The target was a bacterial antibiotic biosynthesis monooxygenase.

Target sequence: MVIVVFGTKMRADADLEDYARHSQRMRELVQQIPGFISIKGFVGEDGEEISIARFDSESAVKAWRSHPEHLLTQRRAREIFYASYWVQVCHTVRDYEWGLDTGRVNRFAASRDSG

Starting nanobody sequence: QVQLVESGGGLVQAGDSLRLSCAASGRTSILEAMAWFRQAPGKEREFVAAIRLDSGSTYYADSVRGRFTISKDNAKNTVNLRMNSLKSEDTAIYYCAATAVQFPRYLRNKKVYLYWGQGTQVTVSS

A model of the two together, with the target as the first chain:
Amino acid sequence: MVIVVFGTKMRADADLEDYARHSQRMRELVQQIPGFISIKGFVGEDGEEISIARFDSESAVKAWRSHPEHLLTQRRAREIFYASYWVQVCHTVRDYEWGLDTGRVNRFAASRDSG
Amino acid sequence: QVQLVESGGGLVQAGDSLRLSCAASGRTSILEAMAWFRQAPGKEREFVAAIRLDSGSTYYADSVRGRFTISKDNAKNTVNLRMNSLKSEDTAIYYCAATAVQFPRYLRNKKVYLYWGQGTQVTVSS
Repeated sequence: MVIVVFGTKMRADADLEDYARHSQRMRELVQQIPGFISIKGFVGEDGEEISIARFDSESAVKAWRSHPEHLLTQRRAREIFYASYWVQVCHTVRDYEWGLDTGRVNRFAASRDSG
Repeated sequence: QVQLVESGGGLVQAGDSLRLSCAASGRTSILEAMAWFRQAPGKEREFVAAIRLDSGSTYYADSVRGRFTISKDNAKNTVNLRMNSLKSEDTAIYYCAATAVQFPRYLRNKKVYLYWGQGTQVTVSS
């Protein structure tokens, strides 16, 4: 599994209605990418905006990164929406959850790199 | 597309309670949050409350905090607004709204909401 962590800082003058239209279109498209799992946005107590997107493979991430409408939207976002951003692309090393009703459930992803 | 349908408005007396509901249908999988806004005559539409659909985290305007409760029913794709201790200044058309924007800091801003219901009138008599 591949995790994309994306941190953004919005410009003070960004057009929020236009941002909402682009956000909606990107949500529609990413859900169509084979291997897309989920995306969720967070805002920290210090105001930092972070998205965590989960894909089942590097191929899925590459399909999303190379999508023509996504590329166009990323370029526009640099020009009119974001003051700054950063990206980390990560492999999952371990994946499990625990719940009061379910106990531990492994959601195992890729094993460690062969060396 | 997404369709939003409000219900539950009406005429009540000050101090009464009222419950509004909003049902979402269509392409709801893109939605990140739903909200209530209201508009009194001669005033701009103002934020009342919002809820994130994934976590259930809630946000309120100061004027309604402690009196109104927003909640969701994921099984029915509905969002409710329970309004307690109603005052005459709560009289307005109440609108349900929805957004695909994922960051909670924007949820108070009407401009991020691309989907709106037709509105339901709430009138609070003294």

All structures were computational models, and the effects on binding were predicted from them rather than measured.

The first candidate, E32→F in the binder's CDR1, ranked worse than the starting design. The glutamate had rested against target R27 and formed a salt bridge with it, whereas phenylalanine hardly reached that residue (numbering is sequential along each chain). The salt bridge from binder D54 to target K40 also disappeared. An aromatic ring was apparently a poor substitute for a negative charge beside the arginine.

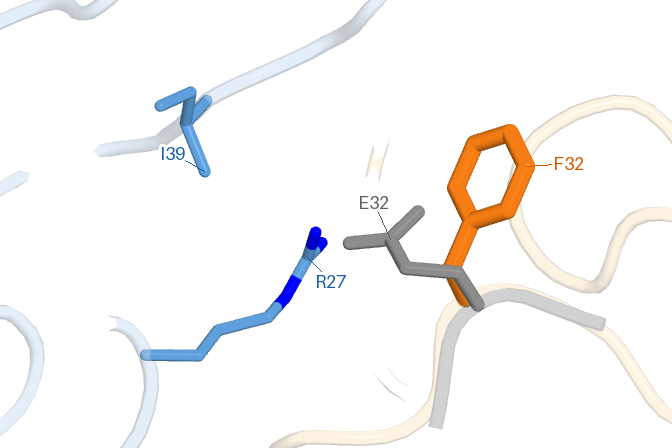
E32→F beside target R27 and I39, with the old side chain in gray, the new one in orange and target residues in blue. The close-ups each come from a single predicted structure, whose polar contacts are dashed; a bond that most other predictions lack is treated as absent in the text.

Q102→L, in CDR3, was predicted to strengthen binding and gave a new incumbent. Glutamine had hydrogen-bonded to target S51 and the backbone of G41. Leucine instead lay against target I39 and R27, and binder A100 gained a backbone hydrogen bond to that arginine. Nonpolar contact with I39 and the aliphatic stem of R27 may have been worth more than polar bonds that must compete with water.

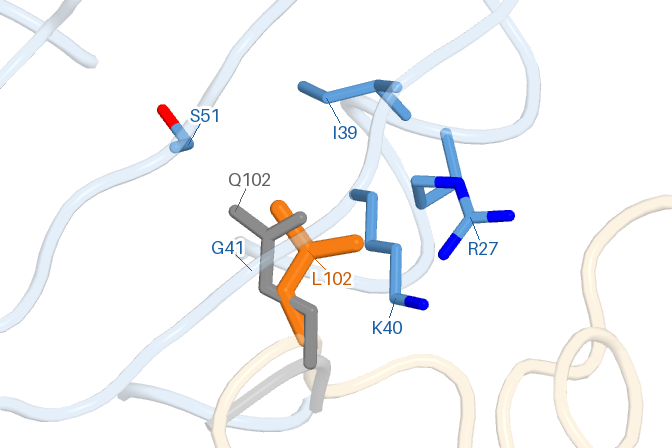
Q102→L among target R27, I39, K40, G41 and S51.

With L114→A in CDR3, predicted binding was far weaker than the incumbent's. Leucine had covered A20, R21 and Q24 on a target helix, while alanine only grazed Q24. Binder R52 and L102 also lost contacts with target G41 and R27, respectively. A methyl group was probably too small to fill this patch and steady the surrounding interface.

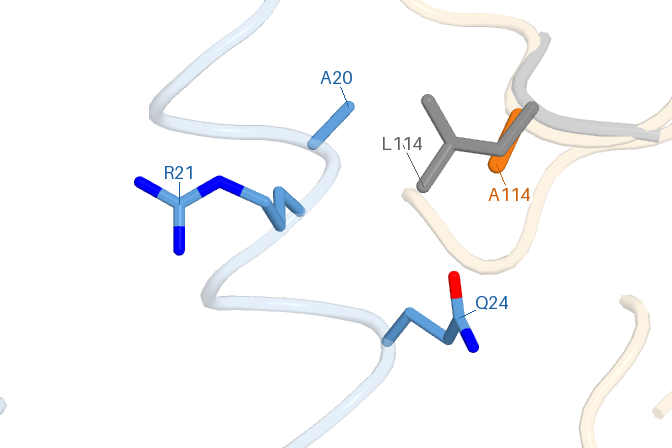
L114→A facing target A20, R21 and Q24.

The calculation disfavored E32→G. Removing the side chain abolished the salt bridge to target R27, and new backbone hydrogen bonds from binder S29 and I30 to the same arginine did not make up for it. Since both a large and a minimal replacement had fallen short, the acidic group was the likely asset at position 32.

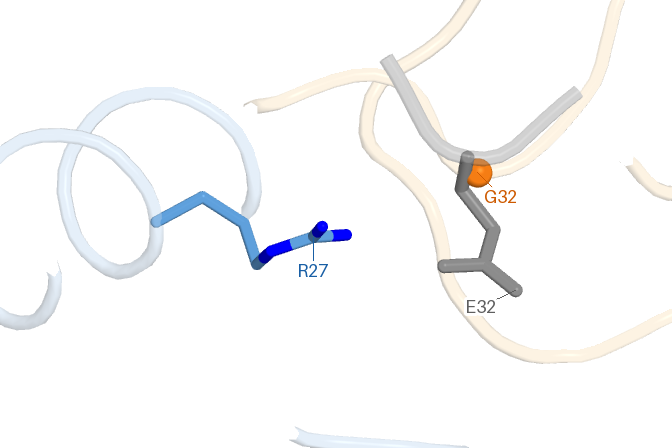
E32→G next to target R27.

S29→L, in CDR1, left the ranking essentially unchanged and was not adopted. Serine had hydrogen-bonded to target Q31 through both backbone and side chain, whereas leucine merely brushed target R27 and Q31. Those bonds seemed to add little, perhaps because water could satisfy the same groups.

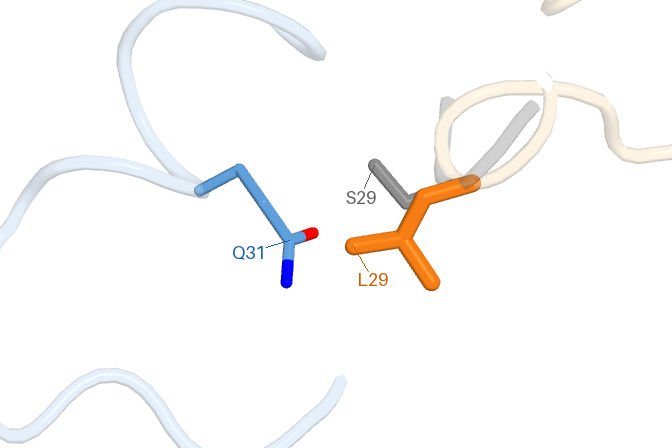
S29→L next to target Q31.

The CDR3 candidate F103→K + P104→L ranked level with the incumbent, which was retained. Phenylalanine had spread across target strand residues G41, V43, E49, I50 and S51; lysine lay along T8, Y19 and E49 and hydrogen-bonded to T8. Leucine kept the proline's contact with target V43, adding F42 and a backbone hydrogen bond to E49. Binder R105 traded its salt bridge with E49 for a backbone hydrogen bond, and binder Y106 lost its hydrogen bond there. Gains and losses plausibly cancelled, though the effects of the two mutations could not be separated.

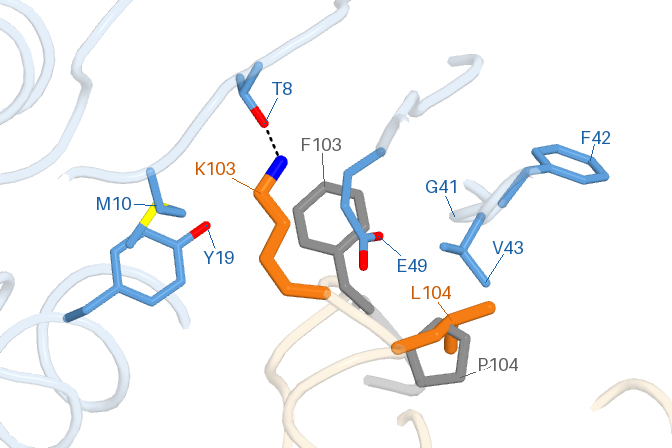
F103→K + P104→L with target T8, Y19, F42, V43, E49 and nearby residues.

L114→W underperformed in silico by a wide margin. Tryptophan still met target R21 and Q24 but no longer A20. Elsewhere, binder S29 and A100 lost their backbone hydrogen bonds to the target, and binder I30 parted from target E28, suggesting that the bulky ring had shifted the nanobody. Together with the alanine result, this pointed to a site closely fitted to the size of leucine.

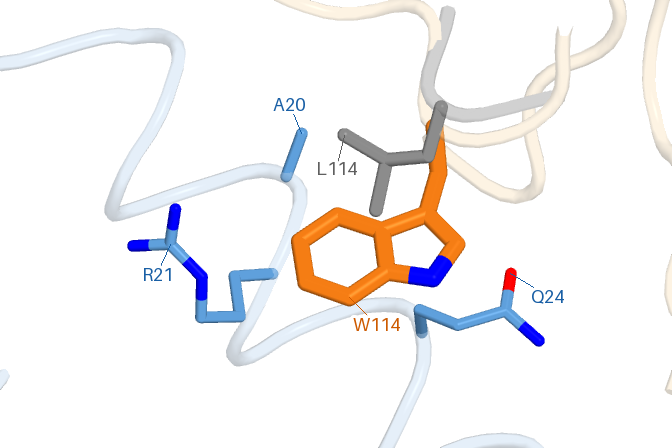
L114→W facing target A20, R21 and Q24.

S29→Y + I30→K, both in CDR1, was predicted to weaken binding. Tyrosine gave up the serine's hydrogen bonds to target Q31 and scarcely reached E28. Isoleucine had leaned on target R27 and E28, but lysine kept only R27, a residue of like charge. Binder A100 and L102 also lost their contacts with that arginine. Because position 29 had tolerated leucine, the lysine was the likelier cause, although neither mutation was tested alone.

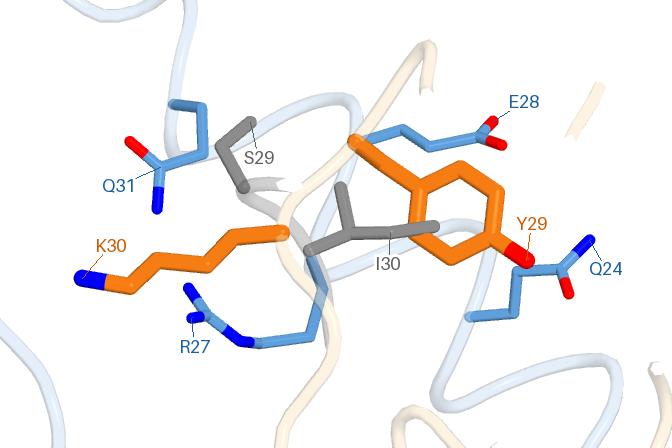
S29→Y + I30→K along target Q24, R27, E28 and Q31.

K111→T, in CDR3, ranked worse than the incumbent. The long lysine had lain against target E17, while threonine made only glancing contact with L16, E17 and A20. Reach and a positive charge near the glutamate may both have mattered, even without a modelled salt bridge.

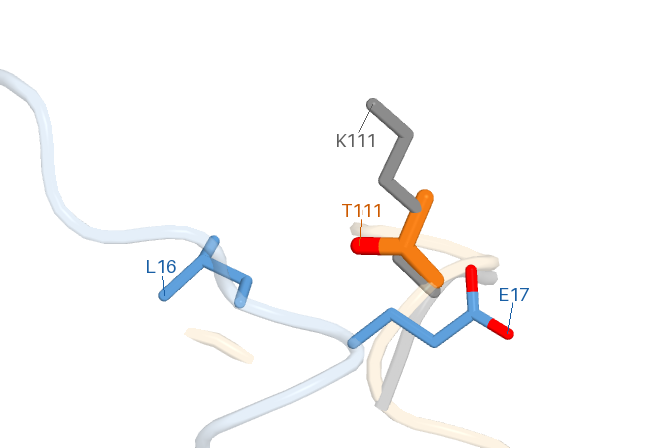
K111→T near target L16 and E17.

P104→A outperformed the incumbent in silico and was carried forward alongside Q102→L. Proline had sat against target V43, which alanine only skimmed, and binder L102 lost its contact with target R27. The contacts therefore did not explain the gain. Freeing the CDR3 backbone from the constraint of the proline ring was one possible reason.

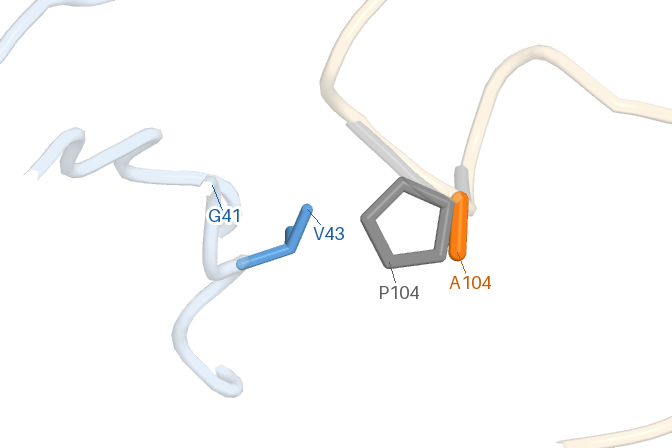
P104→A near target G41 and V43.

V112→I, in CDR3, made no appreciable difference to predicted binding and was set aside. Both side chains stayed at the fringe of target L16 and A20, so the extra carbon found no new surface to cover. Binder R52 lost its hydrogen bond to target G41, and binder V101 its contact with target Y19, at no evident cost.

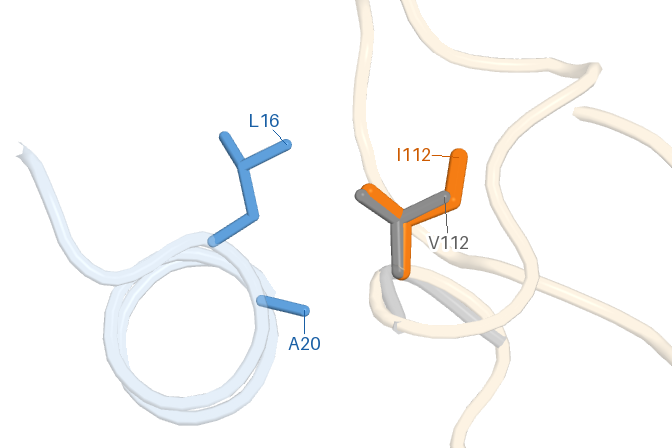
V112→I near target L16 and A20.

The calculation was indifferent to R52→T in CDR2, and the incumbent stood. Arginine had donated a hydrogen bond to the backbone of target G41, whereas the shorter threonine had no persistent partner. A salt bridge from binder D54 to target K40 and renewed contact between binder L102 and target R27 may have offset the loss.

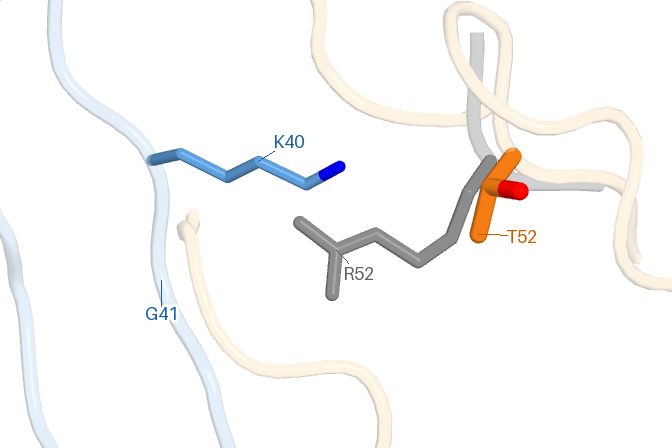
R52→T with target K40 and G41.

Predicted binding became much weaker with L102→P. Leucine's contact with target I39 gave way to marginal contacts with S23 and G41, and the neighboring binder residue F103 came away from target I50. Proline has less reach than leucine and restricts the backbone, so it probably both vacated the nonpolar site and distorted the loop.

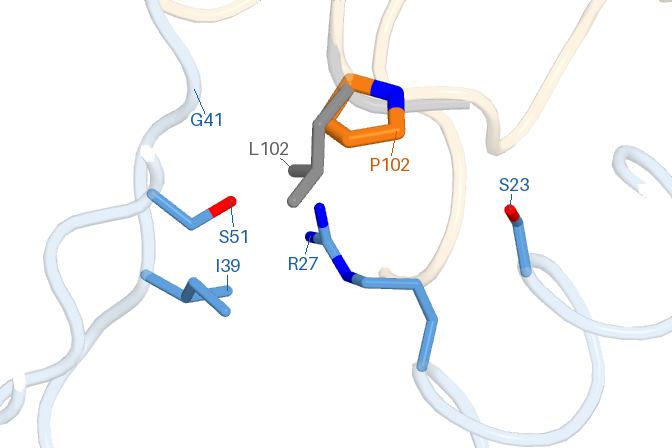
L102→P among target S23, R27, I39, G41 and S51.

S29→R + R105→D ranked about the same as the incumbent and did not replace it. In CDR1, arginine rested on target Q31 without the serine's hydrogen bonds. In CDR3, aspartate stayed against target V43 and E49 but lost the hydrogen bond to the G47 backbone, and the salt bridge with E49 became a close approach of like charges. Such a reversal would ordinarily be costly. Either these polar contacts mattered little or the new arginine compensated; the paired mutations left this open.

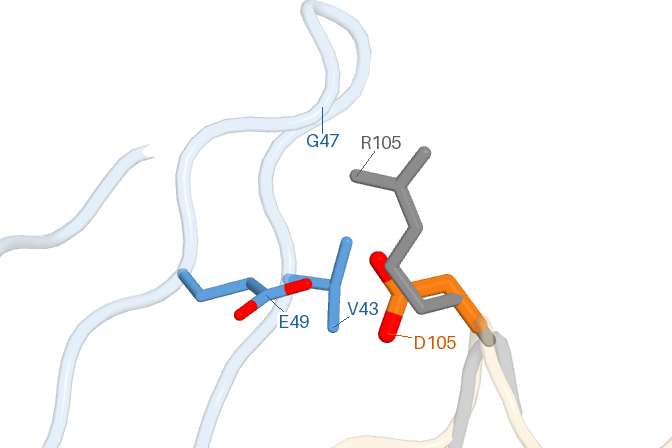
R105→D beside target V43, G47 and E49.

R52→D was neutral in silico and was not kept. Like threonine, aspartate lost the hydrogen bond to the backbone of target G41 and found no lasting replacement. Contacts shifted elsewhere, with binder R27 meeting target E28 and binder I30 meeting target Q24. Tolerance of even the opposite charge suggested that the arginine at position 52 was dispensable.

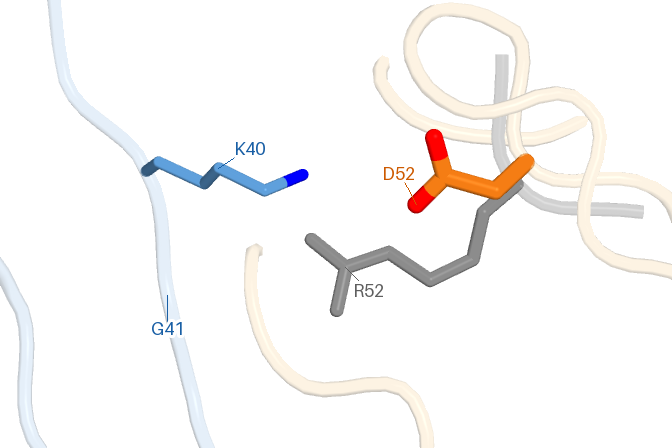
R52→D with target K40 and G41.

The CDR2 pair R52→F + D54→Y was disfavored by the calculation. Phenylalanine lost the bond to target G41 and did not settle on the target, while position 54 exchanged a faint contact with target K40 for a faint one with target R27. Binder E32 also fitted less closely against that arginine. Given the earlier tolerance at position 52, the penalty may have come from losing the aspartate or from adding aromatic rings with nowhere to bury them.

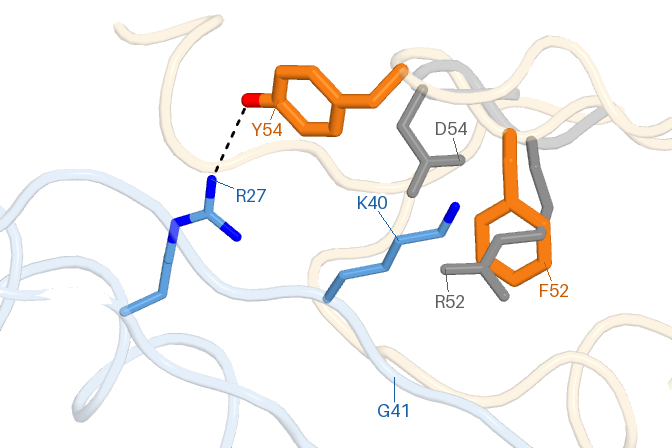
R52→F + D54→Y with target R27, K40 and G41.

With R52→T + Y115→I, predicted binding was stronger, and this candidate became the incumbent. Threonine again made no stable contact with the target. In CDR3, tyrosine had lain against target Q24 and hydrogen-bonded to it; isoleucine hardly reached Q24, while binder I30 gained contact with it. Since R52→T alone had been neutral, the gain was probably due to Y115→I, by itself or in combination. The smaller side chain may have let CDR1 settle against the helix, but the same I30 contact had appeared in candidates that did not improve, so it was not a sufficient explanation.

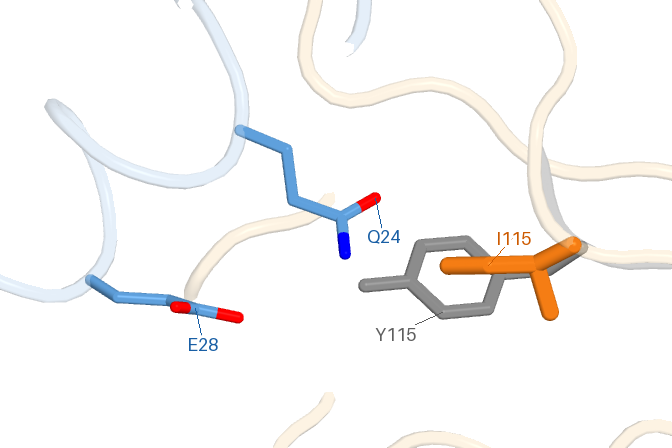
Y115→I near target Q24 and E28.

N109→D, in CDR3, did not noticeably alter the ranking, and the incumbent was kept. Aspartate sat more closely against target L16 than asparagine had. A carboxylate gains little from a hydrocarbon neighbor, which may explain why the closer contact brought no benefit.

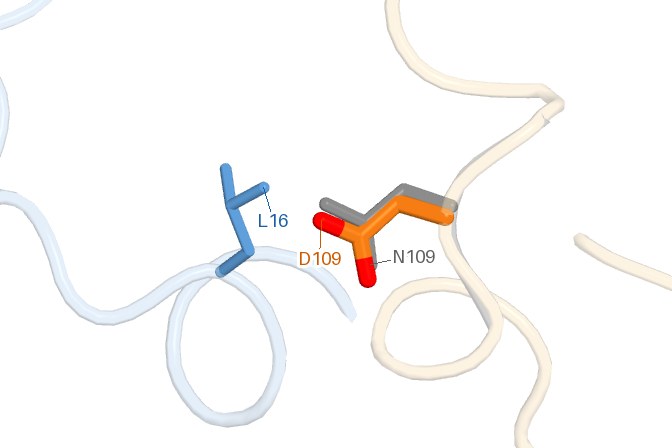
N109→D next to target L16.

The best design overall carried R52→T + Q102→L + P104→A + Y115→I. It ranked far better than the starting nanobody, and its interface was predicted with confidence.

Final sequence: QVQLVESGGGLVQAGDSLRLSCAASGRTSILEAMAWFRQAPGKEREFVAAITLDSGSTYYADSVRGRFTISKDNAKNTVNLRMNSLKSEDTAIYYCAATAVLFARYLRNKKVYLIWGQGTQVTVSS

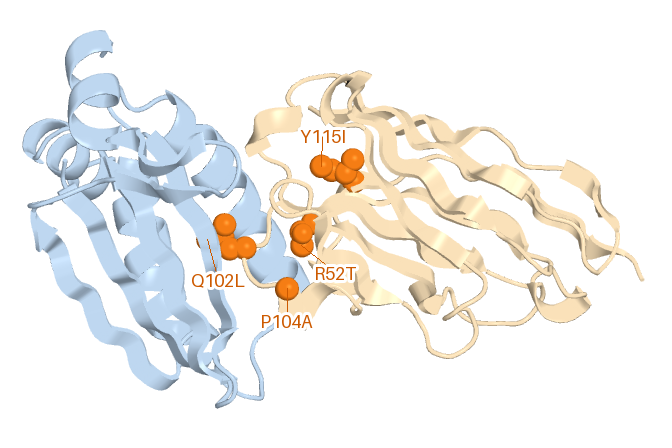
The whole final complex, with the target in pale blue, the binder in pale orange and the side chains that differ from the start as orange spheres.

Taken together, the predictions favored a binder that placed medium-sized aliphatic side chains against the target's helix and adjacent strand. Leucine at binder position 114 covered target A20, R21 and Q24, and leucine at 102 met target R27 and I39. Complementary charges were preferred around them, with glutamate at 32 facing target R27 and lysine at 111 facing target E17. Binder I30 and V101 added nonpolar contact along the helix, while binder F103, R105 and Y106 gathered around target E49. None of these five was varied alone, and positions 103 and 105 accepted very different residues within paired mutations.

The calculation also favored alanine over proline at binder position 104 and, alongside T52, isoleucine over tyrosine at 115, although each reduced direct contact. The hydrogen bonds made by binder S29 and R52 appeared expendable. The predictions argued against a much smaller or larger residue at 114, proline at 102, and loss of the charged side chains at 32 or 111, as well as tyrosine with lysine at 29 and 30 and paired aromatic residues at 52 and 54.